# Mutating a nanobody against an SCP2 domain-containing protein

Our target is an SCP2 domain-containing protein from unclassified Chloroflexota.

Target sequence: MAEELTIEELMKRMPKAFLPEKAQGVEAVIQFHFTGGEAGDWYAAIAGGACSVDRGRRDNPTLAVTVDEQDWISIIGGKLNAMSAFAEQRLKLKGDLGLAMKMMGYFKL

Starting nanobody, numbered sequentially: QVQLVESGGGLAQAGGSLRLSCAASGRTSSIRYMAWFRQPPGKEREFVAAGDVYRPATYYADSVKGRFTISRDNAKNTVYLQMNSLKPEDTAVYYCAALTNDGSYETEAKVYWGQGTQVTVSS

Computed backbone of the complex, before any changes:
Amino acid sequence: MAEELTIEELMKRMPKAFLPEKAQGVEAVIQFHFTGGEAGDWYAAIAGGACSVDRGRRDNPTLAVTVDEQDWISIIGGKLNAMSAFAEQRLKLKGDLGLAMKMMGYFKL
Amino acid sequence: QVQLVESGGGLAQAGGSLRLSCAASGRTSSIRYMAWFRQPPGKEREFVAAGDVYRPATYYADSVKGRFTISRDNAKNTVYLQMNSLKPEDTAVYYCAALTNDGSYETEAKVYWGQGTQVTVSS
């Protein structure tokens, strides 16, 4: 019954939610900096029609996303719109903004 | 550095239509997306629609899909929101926003806001 999701659970689900047909030709590293808890840094790498995710930091990511853990959980759960979060500075973006807008479509919601 | 001026708000009957405009001026070359947000009475500001200024990509909140259409005139740096099949719950102050990335991926992306235009939909 408890639908408490952790950042670790959400990030590890990303590869299974990935839709390769929506990301054809995409080569990118998305760096996440999670705040407000202990999740820390994670990255997602998209290459060759696959998505992989791991803890840590990659040099020169295509896009860096800084977001509070609860806000990210709310975004993934559909309770907070990602565009609204960005506009209200609850989700901060550095890098390829075009990728940020498109990546929402690379994953099954 | 970016100034946004909304117009076209007003009163409408349920089922009616309104068209909002937002003219951008200033450092408009940094704009990647033009967007509409709204703030209903007593509620937080929420996303409505966004359009890519260089490509035909558009994005809509689920609550307005099929009823609202965002479009743009790049020569005038103006974005429009065509609002059809209006409902009383569409009553809000509508804000234009410019989402910018000035070509430097080493700085955080920014959002610039207009002053807002009131839309009121009566039953």

All structures here are computed, and each mutation's effect is inferred from the modelled interface rather than measured.

## R32F + Y105W + A109L

We begin with a candidate predicted to bind far more weakly than the starting design. Originally, Arg32 in CDR1 rests on target Leu97, while Tyr105 and Ala109 in CDR3 make backbone hydrogen bonds to target Gly95 and Leu93. The candidate has no reliable pose, so crowding by the new side chains is only a guess. We keep the start as the current lead.

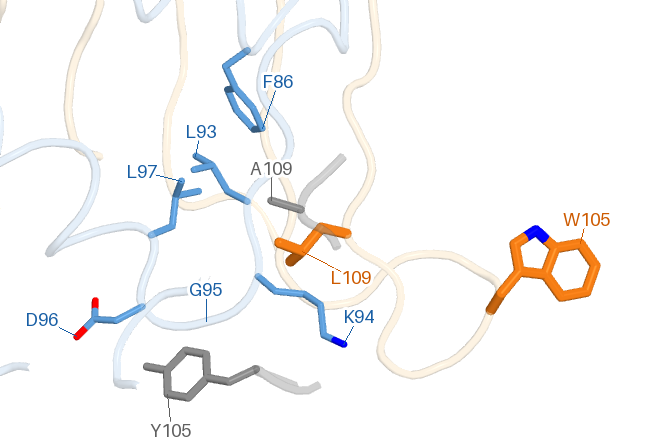
Y105W and A109L, overlaid on the earlier pose near target Phe86, Leu93 and Gly95, with old side chains gray, new ones orange and target residues blue. Only one of the repeated predictions is pictured each time, with dashes for its possible hydrogen bonds; the text follows the consensus of the predictions, so the two can differ.

## R32K + Y59A + T107N

Predicted affinity is much lower here. The binder's Lys32 slips off target Leu97, and trimming Tyr59 in CDR2 removes the ring that lay against target Met101. Its Asn107 remains peripheral, like the threonine before it. Lost hydrophobic cover is a plausible explanation.

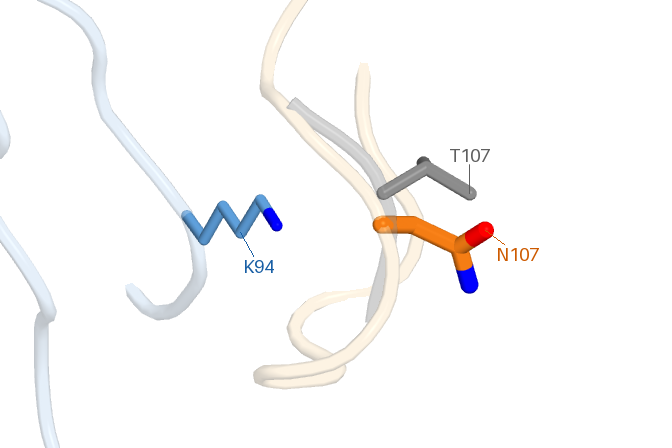
T107N beside target Lys94.

## A50M + Y59F + L99M

These mutations leave predicted affinity essentially unchanged, and the current lead stays. In CDR2, Met50 packs against target Met83 and Met101, which alanine only grazed. The binder's Phe59 and Met99 preserve contacts with target Met101 and Phe86, respectively. Perhaps losses offset the gain: its Arg32 leaves target Leu97, and framework Phe47 loses a backbone hydrogen bond to target Ser84.

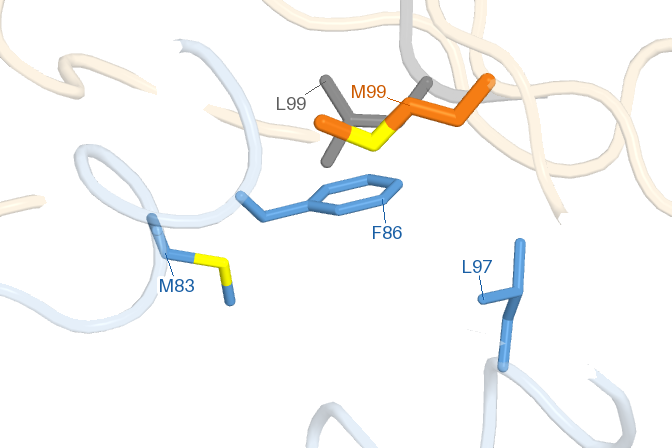
L99M among target Met83, Phe86 and Leu97.

## R32L + Y33L + T100V

This combination is computed to be strongly unfavorable. In the current lead, CDR1's Arg32 and Tyr33 both meet target Leu97, with the tyrosine also covering target Met101, while CDR3's Thr100 hardly participates. Leucine may be a poor substitute for that broad ring, but no dependable pose emerges to tell us.

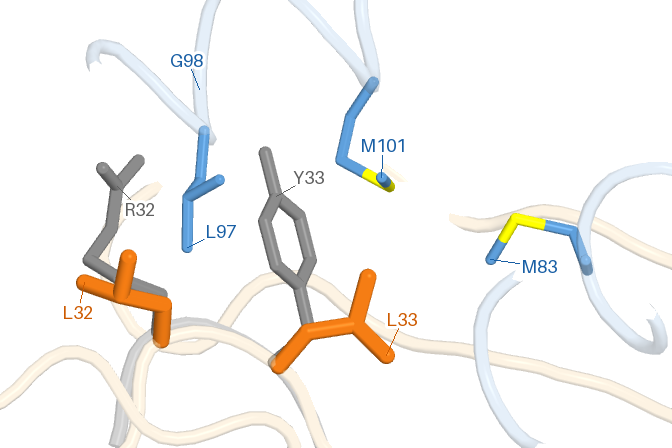
Y33L and R32L facing target Leu97, Gly98 and Met101.

## R32K + Y59F + N101F

Our next candidate is predicted to bind more weakly. In CDR3, Asn101 had hydrogen-bonded to the backbone of target Gly95. Phenylalanine packs there and against target Leu97, but its ring cannot replace that bond, which may be the cost. The binder's Lys32 only brushes target Leu97, while its Phe59 stays on target Met101.

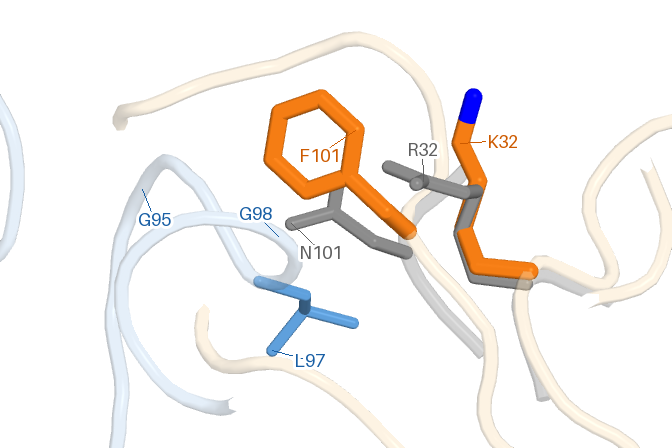
N101F and R32K near target Gly95, Leu97 and Gly98.

## N101Q + Y105P + A109N

With these CDR3 mutations, predicted affinity is higher, and we have a new current lead. The binder's Asn109 retains alanine's contact with target Phe86 and backbone bond to target Leu93, adding packing against target Leu93 and Leu97 and a hydrogen bond to the target's Gly95 backbone. The longer Gln101 shifts its bond from target Gly95 to the backbone of target Leu97. Pro105, lacking a backbone NH, gives up tyrosine's bond to target Gly95.

Amide side chains make good partners for exposed backbone, which may explain the gain, although we cannot credit any one mutation.

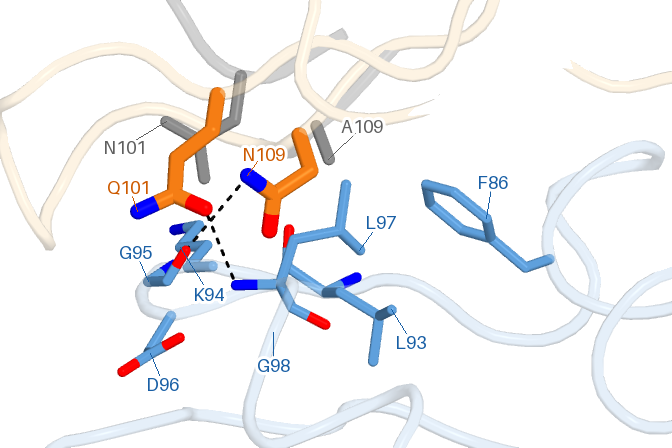
A109N and N101Q along target Leu93 through Gly98, with target Phe86.

## Q101R + T107V + N109Y

Against the new current lead, this set is computed to be very unfavorable. The binder's Tyr109 keeps asparagine's contacts, and its Val107 drifts clear of the target. Its Arg101 bonds to the backbone of target Gly95 instead of Leu97. Meanwhile, CDR1 loses packing on target Leu97, Gly98 and Met101, suggesting that the bulkier residues shift the nanobody.

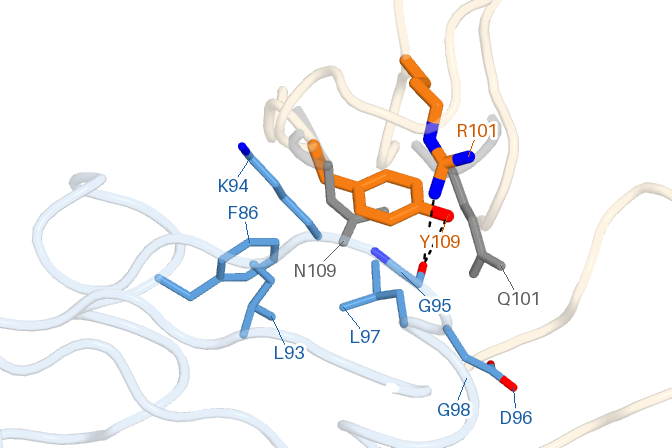
N109Y and Q101R beside target Phe86 and Leu93 through Gly98.

## Y59F + P105K + N109I

Here the nanobody is predicted to bind more weakly. Its Ile109 still packs against target Phe86, Leu93 and Leu97 but loses both hydrogen bonds, so packing alone seems insufficient. Its Phe59 touches target Lys102 as well as Met101, and its Lys105 finds no lasting partner.

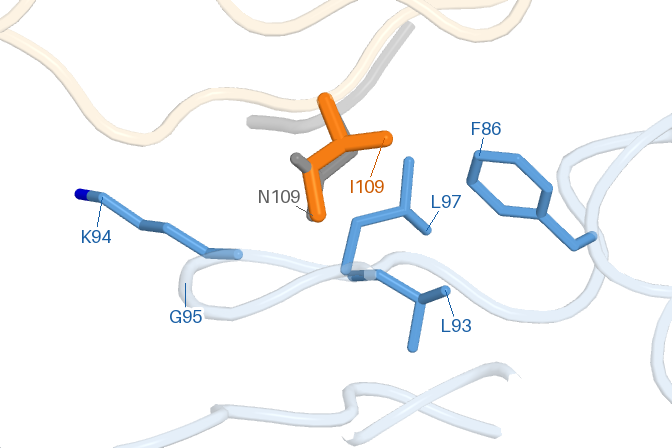
N109I among target Phe86, Leu93, Gly95 and Leu97.

## R32I + L99F + P105L

Predicted affinity comes out lower. The binder's Ile32 holds on to target Leu97, its Leu105 settles against target Gly95, and its Phe99 extends beyond target Phe86 to Met83 and Ala87. Its Glu108 does leave target Lys94, but with so much added packing, the contacts offer no clear explanation.

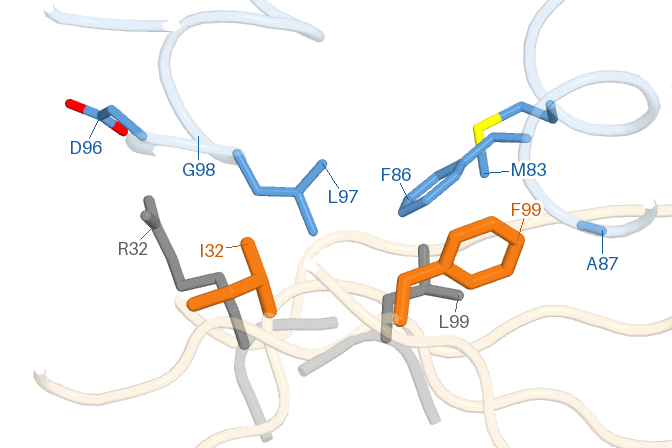
L99F and R32I near target Met83, Phe86, Ala87 and Leu97.

## L99M + P105Y + N109L

This candidate is predicted to bind much more weakly. The binder's Tyr105 regains its backbone bond to target Gly95, and its Met99 adds contact with target Met83. However, its Leu109 loses asparagine's bond to target Gly95, and its Gln101 no longer bonds to target Leu97. Again, the paired amides appear to matter.

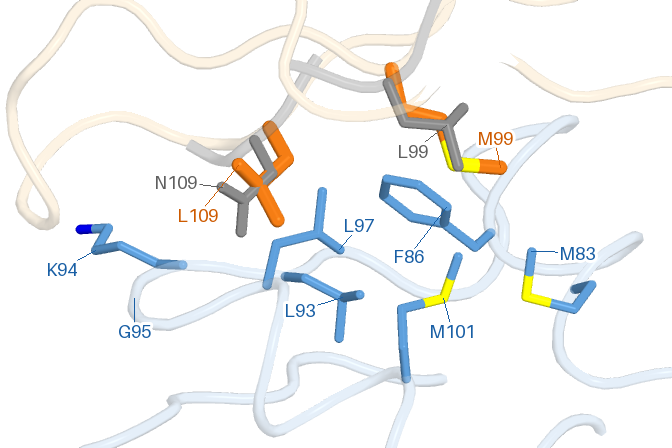
N109L and L99M near target Met83, Phe86, Leu93 and Gly95.

## R32K + G103P + E106Q

The combination is computed to be favorable and becomes the current lead. The binder's Lys32 touches target Leu97 more lightly than arginine did, position 103 stays off the target, and position 106 still skims target Lys94. Its Val111 gains contact with target Ala87. These small differences explain little, though proline might stiffen CDR3.

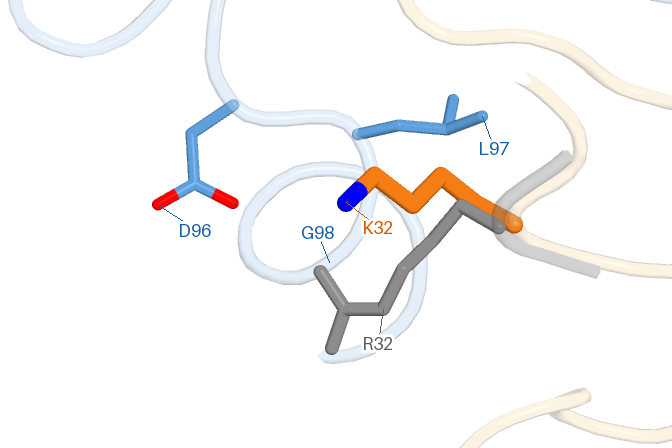
R32K near target Asp96, Leu97 and Gly98.

## Y33L + T100V + E108G

Now predicted affinity is far lower. In the current lead, Tyr33 spans target Leu97, Gly98 and Met101, Glu108 lies against target Lys92 and Lys94, and Thr100 is marginal. The candidate replaces a ring and removes an acid well suited to those lysines. Either could matter, but the model finds no trustworthy pose.

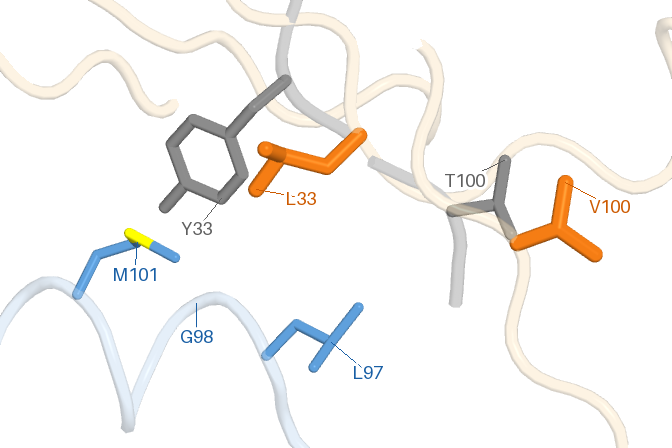
Y33L and T100V near target Leu97, Gly98 and Met101.

## S30I + R55G + T107V

This candidate is predicted to bind more tightly, so it takes over as the current lead. Position 30 in CDR1 remains away from the target, and the binder's Val107, like threonine, only grazes target Lys94. In CDR2, Gly55 removes a positive charge that sat near target Lys102. Relief of repulsion is a reasonable inference, though no candidate tests it alone.

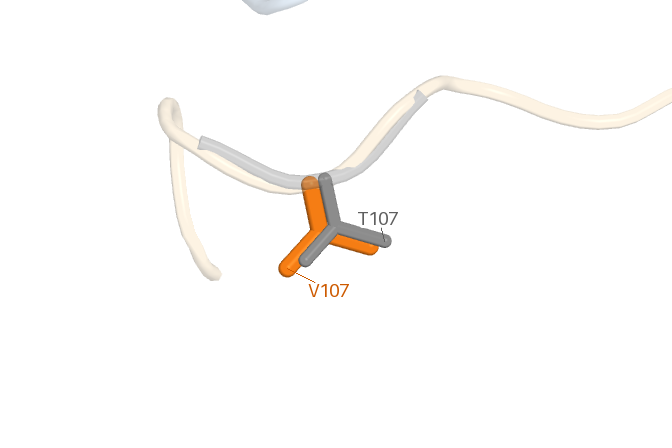
T107V, with no target residue close enough to be drawn.

## K32R + Y33R + L99D

These mutations are computed to be highly unfavorable. The binder's Lys32 and Tyr33 had covered target Leu97, and its Leu99 had packed against target Phe86. No convincing pose remains. New charges at positions 33 and 99 would face hydrophobic surface, where shedding water is probably costly.

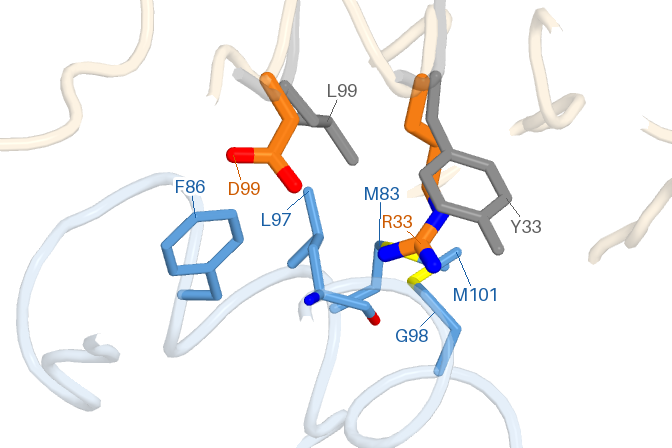
Y33R and L99D, overlaid on the earlier pose near target Phe86, Leu97 and Met101.

## K32R + P103D + Q106G

Predicted affinity is about the same, and we retain the current lead. The binder's Arg32 touches target Leu97 more lightly than lysine did, while its Asp103 and Gly106 remain peripheral. Its Gln101 and Asn109 gain hydrogen bonds to the target backbone, perhaps balancing the departure of its Glu108 from target Lys92 and Lys94.

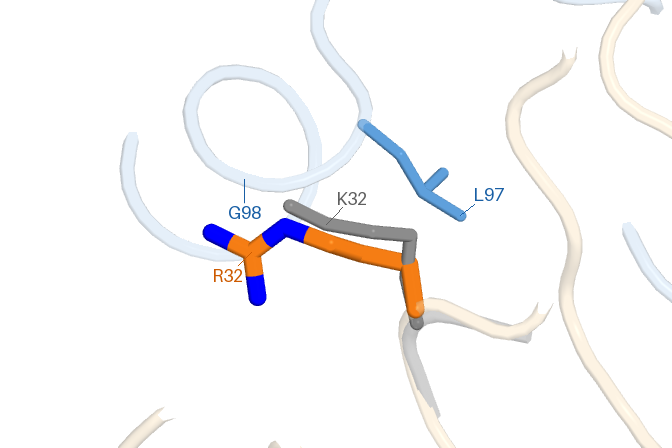
K32R beside target Leu97 and Gly98.

## L99D + Q106M + V107K

Binding is predicted to be far weaker, and no credible pose appears. The binder's Gln106 and Val107 had only skirted target Lys94, so lysine at 107 could introduce repulsion. The recurring suspect, though, is its Asp99, a carboxylate where leucine met target Phe86.

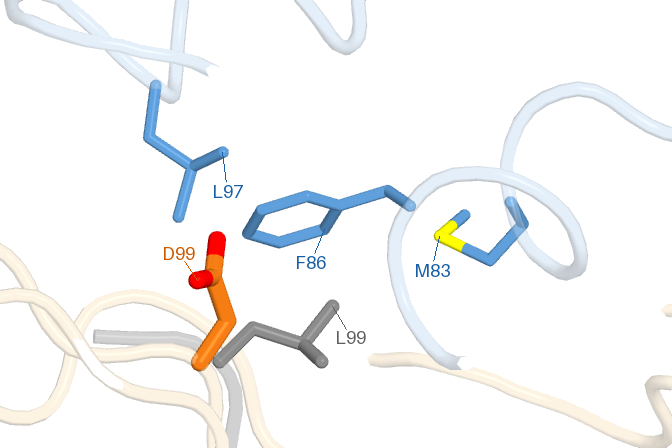
L99D, overlaid on the earlier pose near target Met83, Phe86 and Leu97.

## What this target wants

The best design carries S30I + R32K + R55G + N101Q + G103P + Y105P + E106Q + T107V + A109N. Its modelled interface is confident, and its predicted affinity is far higher than the start's.

Final sequence: QVQLVESGGGLAQAGGSLRLSCAASGRTSIIKYMAWFRQPPGKEREFVAAGDVYGPATYYADSVKGRFTISRDNAKNTVYLQMNSLKPEDTAVYYCAALTQDPSPQVENKVYWGQGTQVTVSS

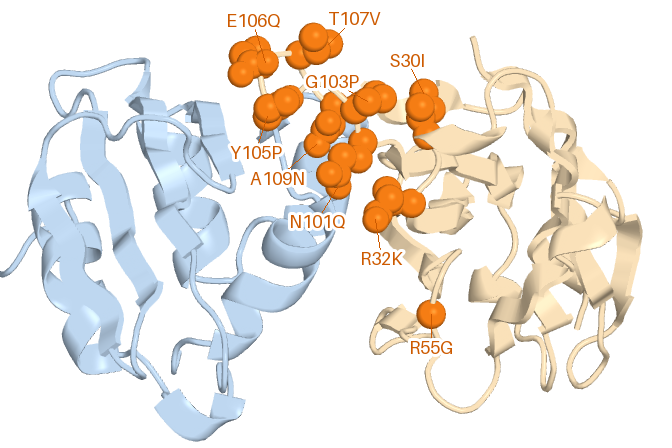
The final complex, with the target pale blue, the binder pale orange and side chains that differ from the start as orange spheres.

The predictions favor hydrophobic cover for the target's helices. The binder's Tyr33 spans target Leu97, Gly98 and Met101, its Tyr59 meets target Met83 and Met101, and its Leu99 and Val111 pack against target Phe86. Framework Phe37, Phe47 and Trp113 together cover target Met83 and Ala87.

Along the target's strand and loop, they favor amides: binder Gln101 bonds to the backbone of target Leu97, and binder Asn109 to that of target Leu93 and Gly95. Around the edge, opposite charges meet, with binder Glu108 beside target Lys92 and Lys94, and framework Arg45 forming a salt bridge with target Glu88.

With the caution that mutations always came in groups, the predictions argue against replacing the binder's Tyr33, stripping the ring from position 59, charging position 99, trading the amides at 101 and 109 for bulky or hydrophobic side chains, or keeping a positive charge near target Lys102.